The target was the bacillithiol system redox-active protein YtxJ from Bacillaceae.

Target sequence: MELLTTKEAFEQAVKNNASLVLLKHSLTCPISSKAKRQFVKFHENHEVPSYIIHIQENRDLSDYVAEYFGIKHESPQVFLIKNGEVIFDASHWNVTAKKLEKVVQ

Starting nanobody, numbered sequentially along the chain: QWQLVESGGGLVQAGGSLRLSCTASGFTDDNYAMGWYRQTAGNEREWVAFIGVAGYTDYADSVKGRFTISRDNAKNTVYLQMNSLKPEDTAVYYCVTDDLSSDDDPSWGQGTPVTVSS

Predicted starting complex, target first:
């Protein structure tokens, strides 16, 4: 599981992986703490490259991701990306291991 | 098990105000978050607002400046004050609660309809 801090690192993660999951995580939001636990559970049970953006530390990258995919910024927010396209996204109380497991196949 | 009782919905003219309430029962502490979603016909539920146990609040962009979420921990009740209502705010509004210390799924209310006439 890897932290992304730059636009270049984000773009390389998207280009170099056929499938990946990305969590936009708020360090101060209690709902995001639970979302991160769900994301970690998913990662522990699946061999999918997994990335995290810490929103407070990397606001410009967080905004860039929204522009890059054309998907409105939410916090917390998770993406499943296949072949450079977002095939699933969820935010807030919908960031769960169960929902990721349903779509990762 | 959490039981959620929602109230305060109804018909209001554009520019008007409504206050939604949601009371959660079955809790013995205040370590949980509460919030609101809304759903229009033919669409998925859309997040509206949440409030954390320590008073953190956040809002969807479409309601910022018009809606205010608050909570009364002694009553396990969350409120959504909706001002400057627009016809696009017409939806069924759902209360949600979640024990953030557990891995359990959040609990959802049955929904309270809000209609904003033009």
């Amino acid at each position: 599981m890897e932290l992304l801090t730059t636009k270049e690192a984000f773009e390389q993660a998207v280009k170099n992986n056929a499938s990946l999951v990305l969590l936009k995580h708020s360090l101060t939001c209690p709902i995001s703490s639970k979302a991160k636990r769900q994301f970690v559970k998913f990662h522990e049970n699946h061999e999918v490259p997994s990335y995290i953006i810490h929103i407070q530390e990397n606001r410009d990258l967080s905004d860039y991701v929204a522009e890059y995919f054309g998907i409105k910024h939410e916090s917390p927010q998770v993406f499943l990306i296949k072949n450079g396209e977002v095939i699933f996204d969820a935010s807030h109380w919908n960031v769960t291991a169960k929902k990721l497991e349903k779509v990762v196949q | 098990q959490w039981q959620l009782v929602e109230s305060g919905g109804g018909l209001v003219q554009a520019g008007g105000s409504l206050r939604l309430s949601c009371t959660a029962s079955g809790f013995t502490d205040d370590n949980y978050a509460m919030g609101w979603y809304r759903q229009t016909a033919g669409n998925e539920r859309e997040w509206v607002a949440f409030i954390g146990v320590a008073g953190y609040t956040d809002y969807a962009d479409s309601v910022k400046g018009r809606f205010t979420i608050s909570r009364d921990n002694a009553k396990n009740t969350v409120y959504l004050q909706m001002n400057s209502l627009k016809p696009e705010d017409t939806a069924v509004y759902y209360c949600v609660t979640d024990d953030l210390s557990s891995d359990d799924d959040p609990s959802w209310g049955q929904g309270t309809p809000v209609t904003v006439s033009s």

All structures and outcomes described here came from computation rather than measurement.

## Variant 1: D104E

Asp104, in the binder's CDR3, made a backbone hydrogen bond with the target's Lys34. In this binder, D104E did not appreciably alter predicted binding, and the parent sequence was retained. Glu104 kept the bond, as might be expected of a main-chain contact.

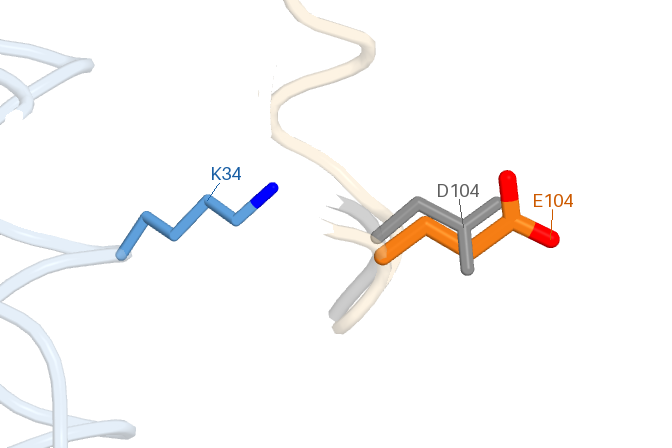
D104E beside target Lys34, with the old side chain in gray, the new one in orange and the target in blue. These views use one predicted model apiece and draw its polar contacts as dashes; the discussion ignores those that don't recur across predictions.

## Variant 2: L100Q+D103W

In CDR3, Leu100 rested against target Pro30 and Ile31 and made a backbone hydrogen bond with target Arg37, which also formed a salt bridge with binder Asp103. L100Q+D103W was predicted to bind far more loosely than the parent sequence and was dropped. No reliable complex emerged. Losing a hydrophobic contact and a charge pair together could explain this, but their effects could not be separated.

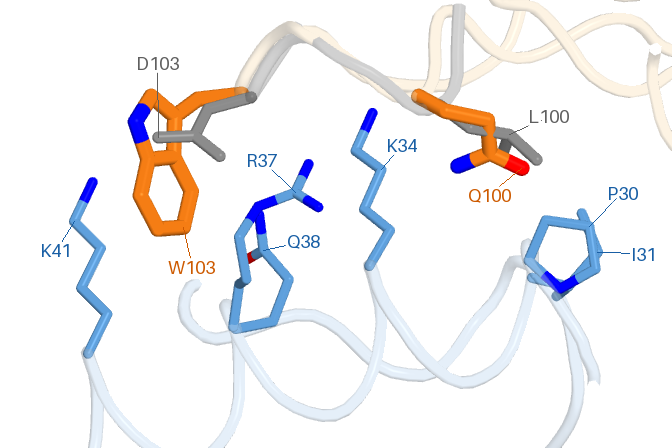
L100Q+D103W with target Pro30, Ile31, Lys34, Arg37, Gln38 and Lys41.

## Variant 3: V96A+S101D

Val96 lay against the target's Trp93, while Ser101, also in CDR3, only grazed target Arg37. The V96A+S101D variant bound far worse in the prediction and was set aside. Its placement was uncertain. Alanine may have left a gap beside the indole ring, although the added charge could also have contributed.

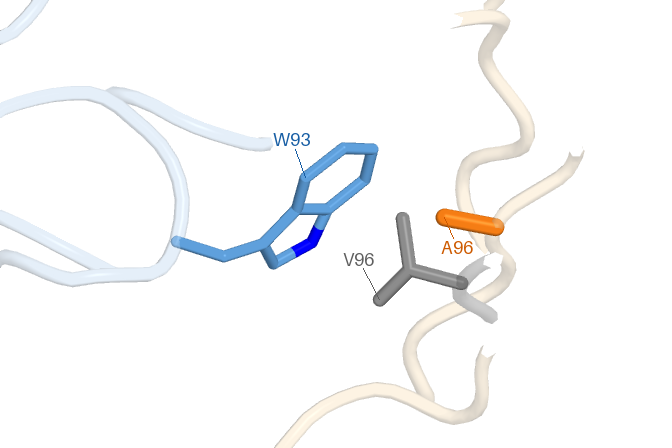
V96A beside target Trp93.

## Variant 4: D103E

Asp103 of CDR3 formed a salt bridge with the target's Arg37. With D103E, the binder was expected to engage the target about as before, and the parent sequence stood. Glu103 paired with target Lys41 instead, apparently exchanging one salt bridge for a comparable one.

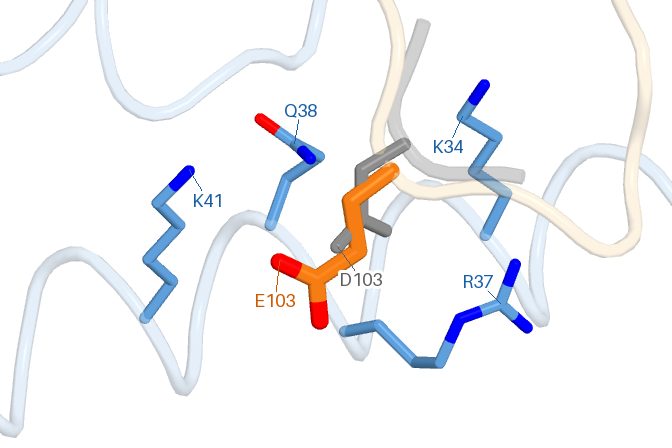
D103E with target Lys34, Arg37, Gln38 and Lys41.

## Variant 5: D105E

Asp105 of CDR3 paired with Lys98 on a target helix. The D105E variant's modelled grip was neither tighter nor looser, so aspartate stayed. Glu105 made only glancing contact with the lysine, suggesting that this salt bridge contributed little.

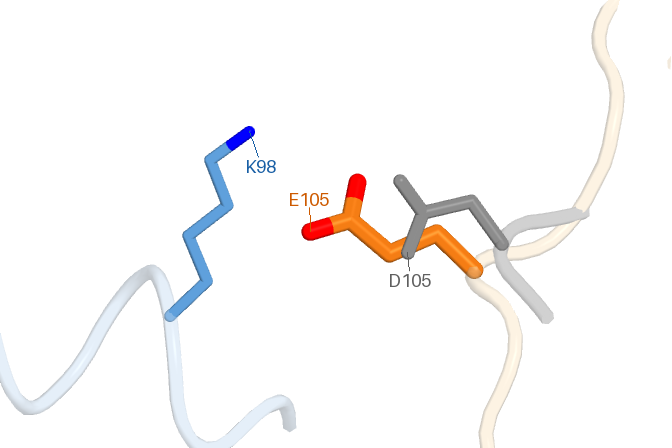
D105E beside target Lys98.

## Variant 6: D98E

Asp98 of CDR3 sat against two target residues, forming a salt bridge with Lys34 and a hydrogen bond with Trp93. Set against the parent sequence, D98E was far inferior in predicted binding and was rejected. It had no well-defined binding mode. Because the charge was conserved, the extra methylene probably displaced a carboxylate that had to meet both partners.

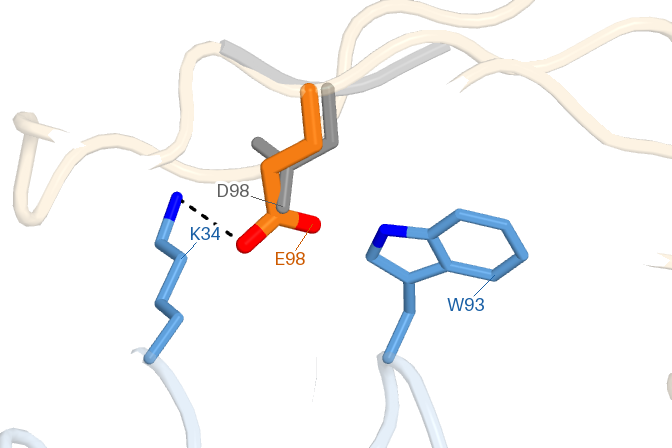
D98E with target Lys34 and Trp93.

## Variant 7: Y56G

Tyr56 of CDR2 leaned on the target's Pro30. Y56G reduced predicted binding and was not kept. The binder could no longer be placed with confidence. Aromatic rings pack well against proline, and glycine presumably left that surface uncovered.

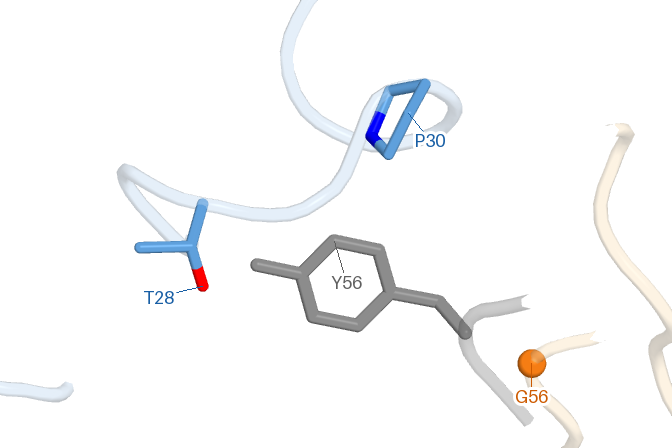
Y56G with target Thr28 and Pro30.

## Variant 8: F50L

Phe50 of CDR2 touched the target's Cys29, Ile31, His92 and Trp93. F50L was predicted to bind more tightly and became the parent sequence. Leu50 retained only the Ile31 and Trp93 contacts, while binder Trp47 gained packing against Trp93 and binder Ala33 lost it. The smaller, still hydrophobic side chain may have let the target's indole settle better against the framework.

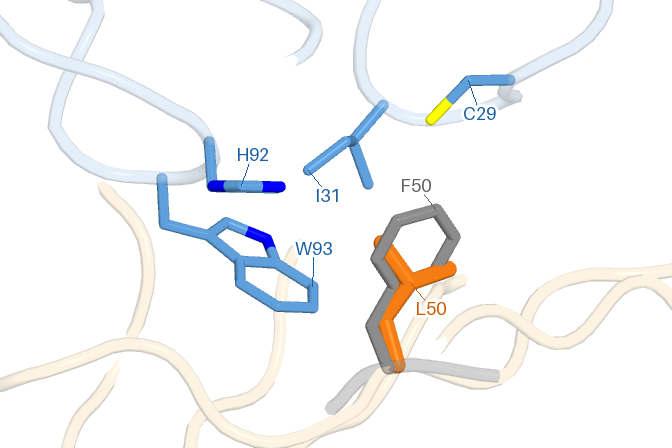
F50L with target Cys29, Ile31, His92 and Trp93.

## Variant 9: A33G

Ala33 of CDR1 now only brushed the target's Ile31 and Trp93. The A33G variant was computed to bind worse, and alanine was retained. Gly33 stayed marginally in touch with Trp93, but binder Trp47 lost its packing on that residue. The methyl group may have filled a small space or steadied the local backbone.

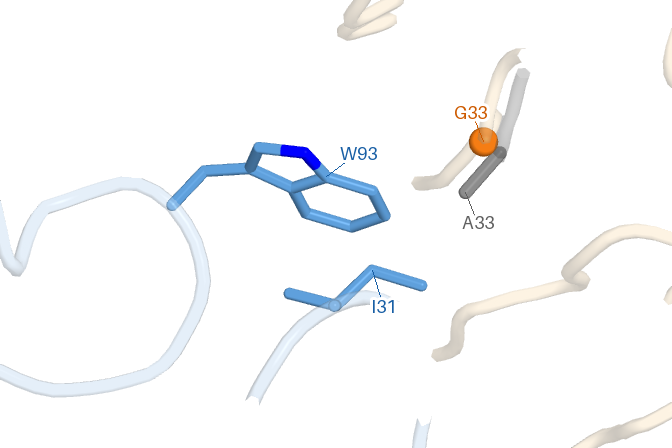
A33G with target Ile31 and Trp93.

## Variant 10: D29S

Asp29 of CDR1 had no persistent contact with the target. Carrying D29S, the binder was expected to bind more readily, and the replacement joined F50L in the parent sequence. Ser29 likewise had no lasting partner, although binder Leu100 gained packing against target Lys34. The effect may have been indirect; the contacts did not explain it.

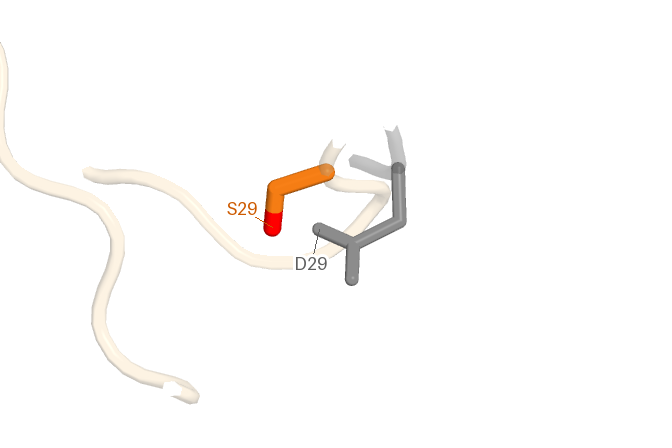
D29S, with no target residue close enough to be drawn.

## Variant 11: S102D

Ser102 of CDR3 made backbone hydrogen bonds with the target's Lys34 and Arg37. The S102D variant's predicted hold was essentially unchanged, and serine stayed. Asp102 preserved both bonds and added a salt bridge to Lys34. That lysine already paired with binder Asp98, so a second carboxylate perhaps offered little.

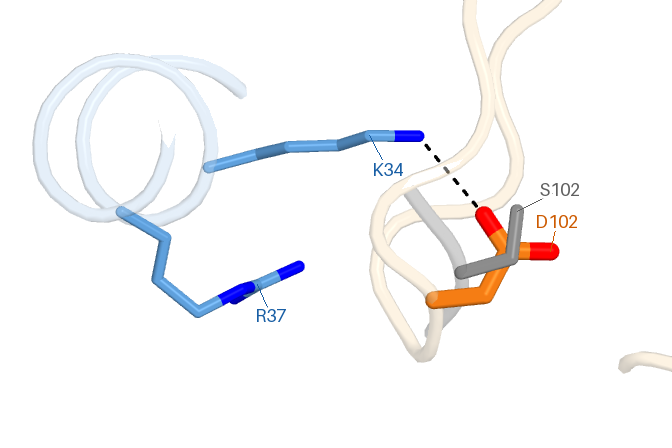
S102D with target Lys34 and Arg37.

## Variant 12: P106T

Pro106 of CDR3 packed against the target's Trp93. Compared with the parent sequence, P106T showed inferior computed binding and was discarded. Thr106 still met Trp93, and binder Asp61 gained a salt bridge with target Lys72, but binder Leu100 lost its packing on target Lys34. A polar, β-branched residue may have shifted the loop unfavorably.

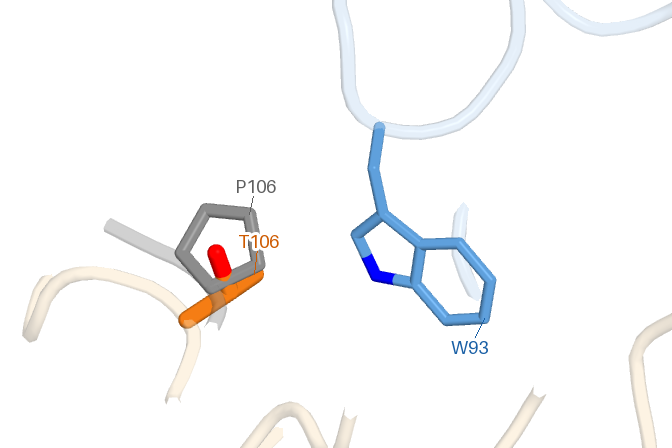
P106T beside target Trp93.

## Variant 13: V96I+P106A

Val96 and Pro106, at opposite ends of CDR3, both contacted the target's Trp93. V96I+P106A boosted predicted binding, and both replacements entered the parent sequence. Ile96 packed against the indole, whereas Ala106 scarcely reached it. The larger isoleucine may have filled the space better, but neither replacement was tested alone. Binder Asp61 again paired with target Lys72, a contact that had not been enough to rescue P106T.

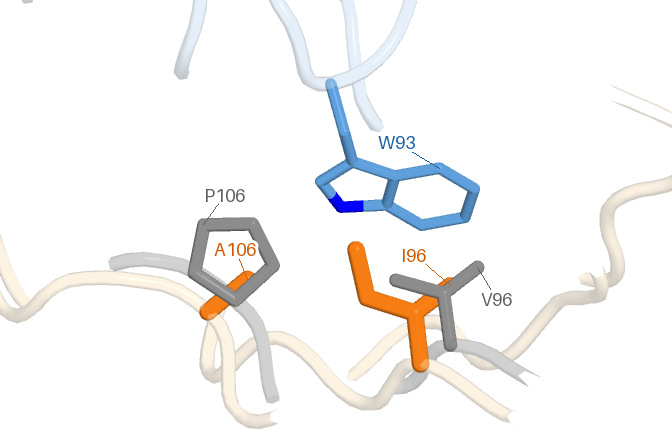
V96I+P106A beside target Trp93.

## Variant 14: D98K+D104A

In CDR3, Asp98 engaged the target's Lys34 and Trp93, and Asp104 made a backbone hydrogen bond with the same lysine. D98K+D104A was modelled as binding far more loosely and went no further. No dependable arrangement of the complex was found. Lysine at binder position 98 would be expected to repel target Lys34, although removal of the second acid may have mattered too.

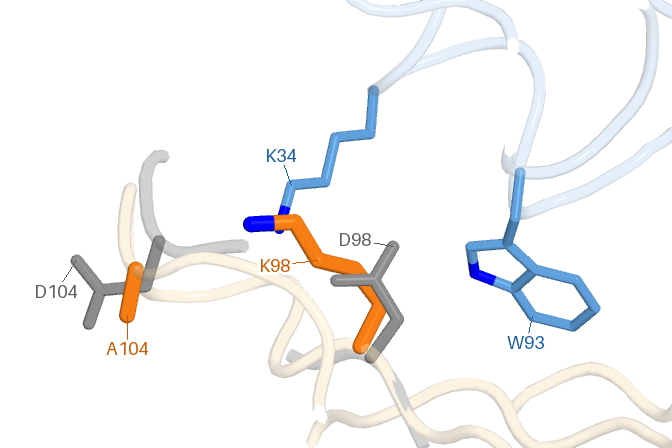
D98K+D104A laid onto the parent sequence's pose, with target Lys34 and Trp93.

## Variant 15: G35I

Gly35 of CDR1 lay just within reach of the target's Trp93. The G35I variant was predicted to bind far worse, so glycine remained. The binder found no convincing position on the target. A branched side chain probably intruded on the space that the indole occupied.

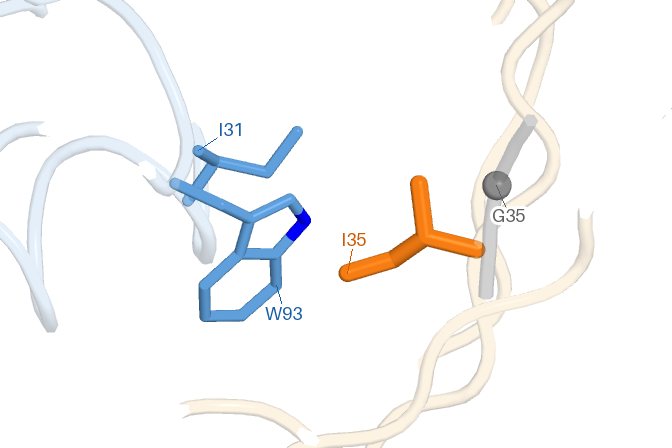
G35I with target Ile31 and Trp93.

## Variant 16: Y56D+D98W

Tyr56 of CDR2 now covered target Thr28, Cys29 and Pro30, while Asp98 of CDR3 linked target Lys34 and Trp93. With Y56D+D98W, the binder was expected to bind far less readily, and the parent sequence was unchanged. New contacts could not be assigned reliably. Both positions had already proved sensitive, so the lost ring, the lost carboxylate at position 98, or both could have been responsible.

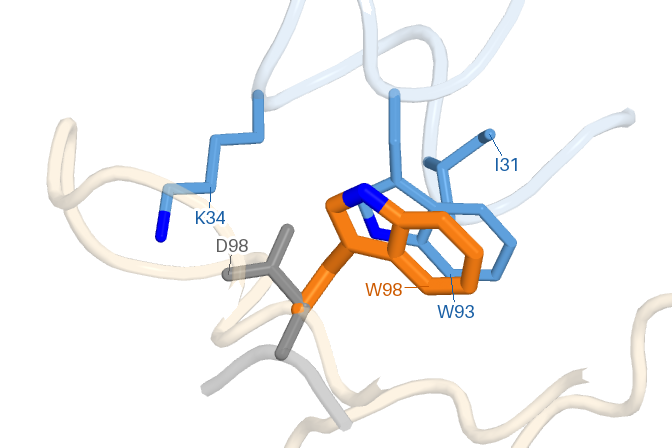
D98W laid onto the parent sequence's pose, with target Ile31, Lys34 and Trp93.

## Variant 17: I96A

Ile96 of CDR3 rested against the target's Trp93. The I96A variant's predicted grip was far looser, and isoleucine was kept. No trustworthy complex resulted. Alanine was probably too small to support the indole, which suggested that truncation here could also have accounted for the result of V96A+S101D.

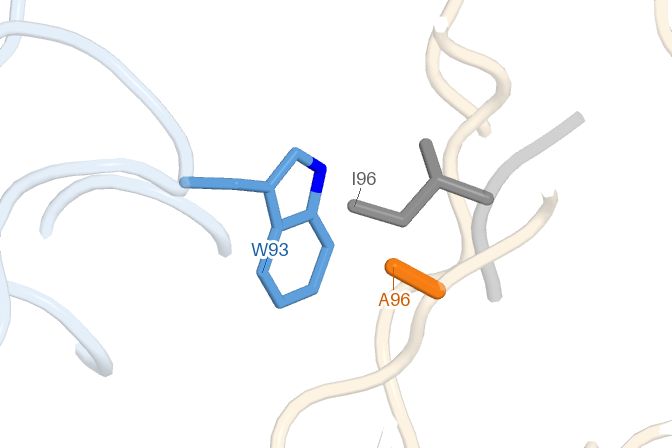
I96A beside target Trp93.

## What the predictions favored

The best design carried D29S+F50L+V96I+P106A. It was predicted to bind far better than the starting nanobody, with a confidently modelled interface.

Final sequence: QWQLVESGGGLVQAGGSLRLSCTASGFTSDNYAMGWYRQTAGNEREWVALIGVAGYTDYADSVKGRFTISRDNAKNTVYLQMNSLKPEDTAVYYCITDDLSSDDDASWGQGTPVTVSS

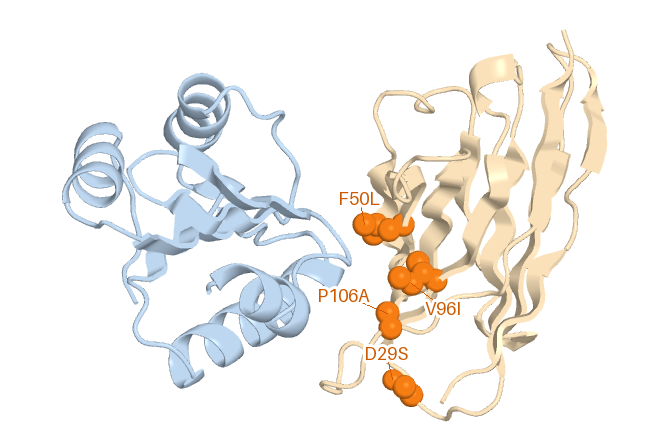
The whole final complex, with the target in pale blue, the binder in pale orange and side chains that differ from the start as orange spheres.

The predictions favored a fitted hydrophobic pocket for the target's loop residue Trp93, lined by binder Ala33, Tyr37, Trp47, Leu50 and Ile96. Size mattered in both directions: leucine was preferred to phenylalanine at position 50, alanine to glycine at 33, and glycine to isoleucine at 35. Position 96 called for a branched aliphatic side chain, with isoleucine alongside Ala106 the best combination examined. Nearby, binder Tyr56 and Leu100 supplied aromatic and aliphatic cover for the target surface around Pro30 and Ile31.

The clearest polar preference was for aspartate at binder position 98, where it met both Lys34 and Trp93 of the target. Backbone hydrogen bonds from CDR3 further held the target's helical Lys34 and Arg37. Binder positions 102 to 105 each tolerated an acidic replacement without predicted gain, while serine was preferred to aspartate at position 29, outside the interface.

The predictions argued against lengthening binder Asp98 even to glutamate, adding bulk at Gly35, shrinking position 96 to alanine, stripping the ring from Tyr56, placing threonine at 106, or giving up Leu100 and Asp103 together.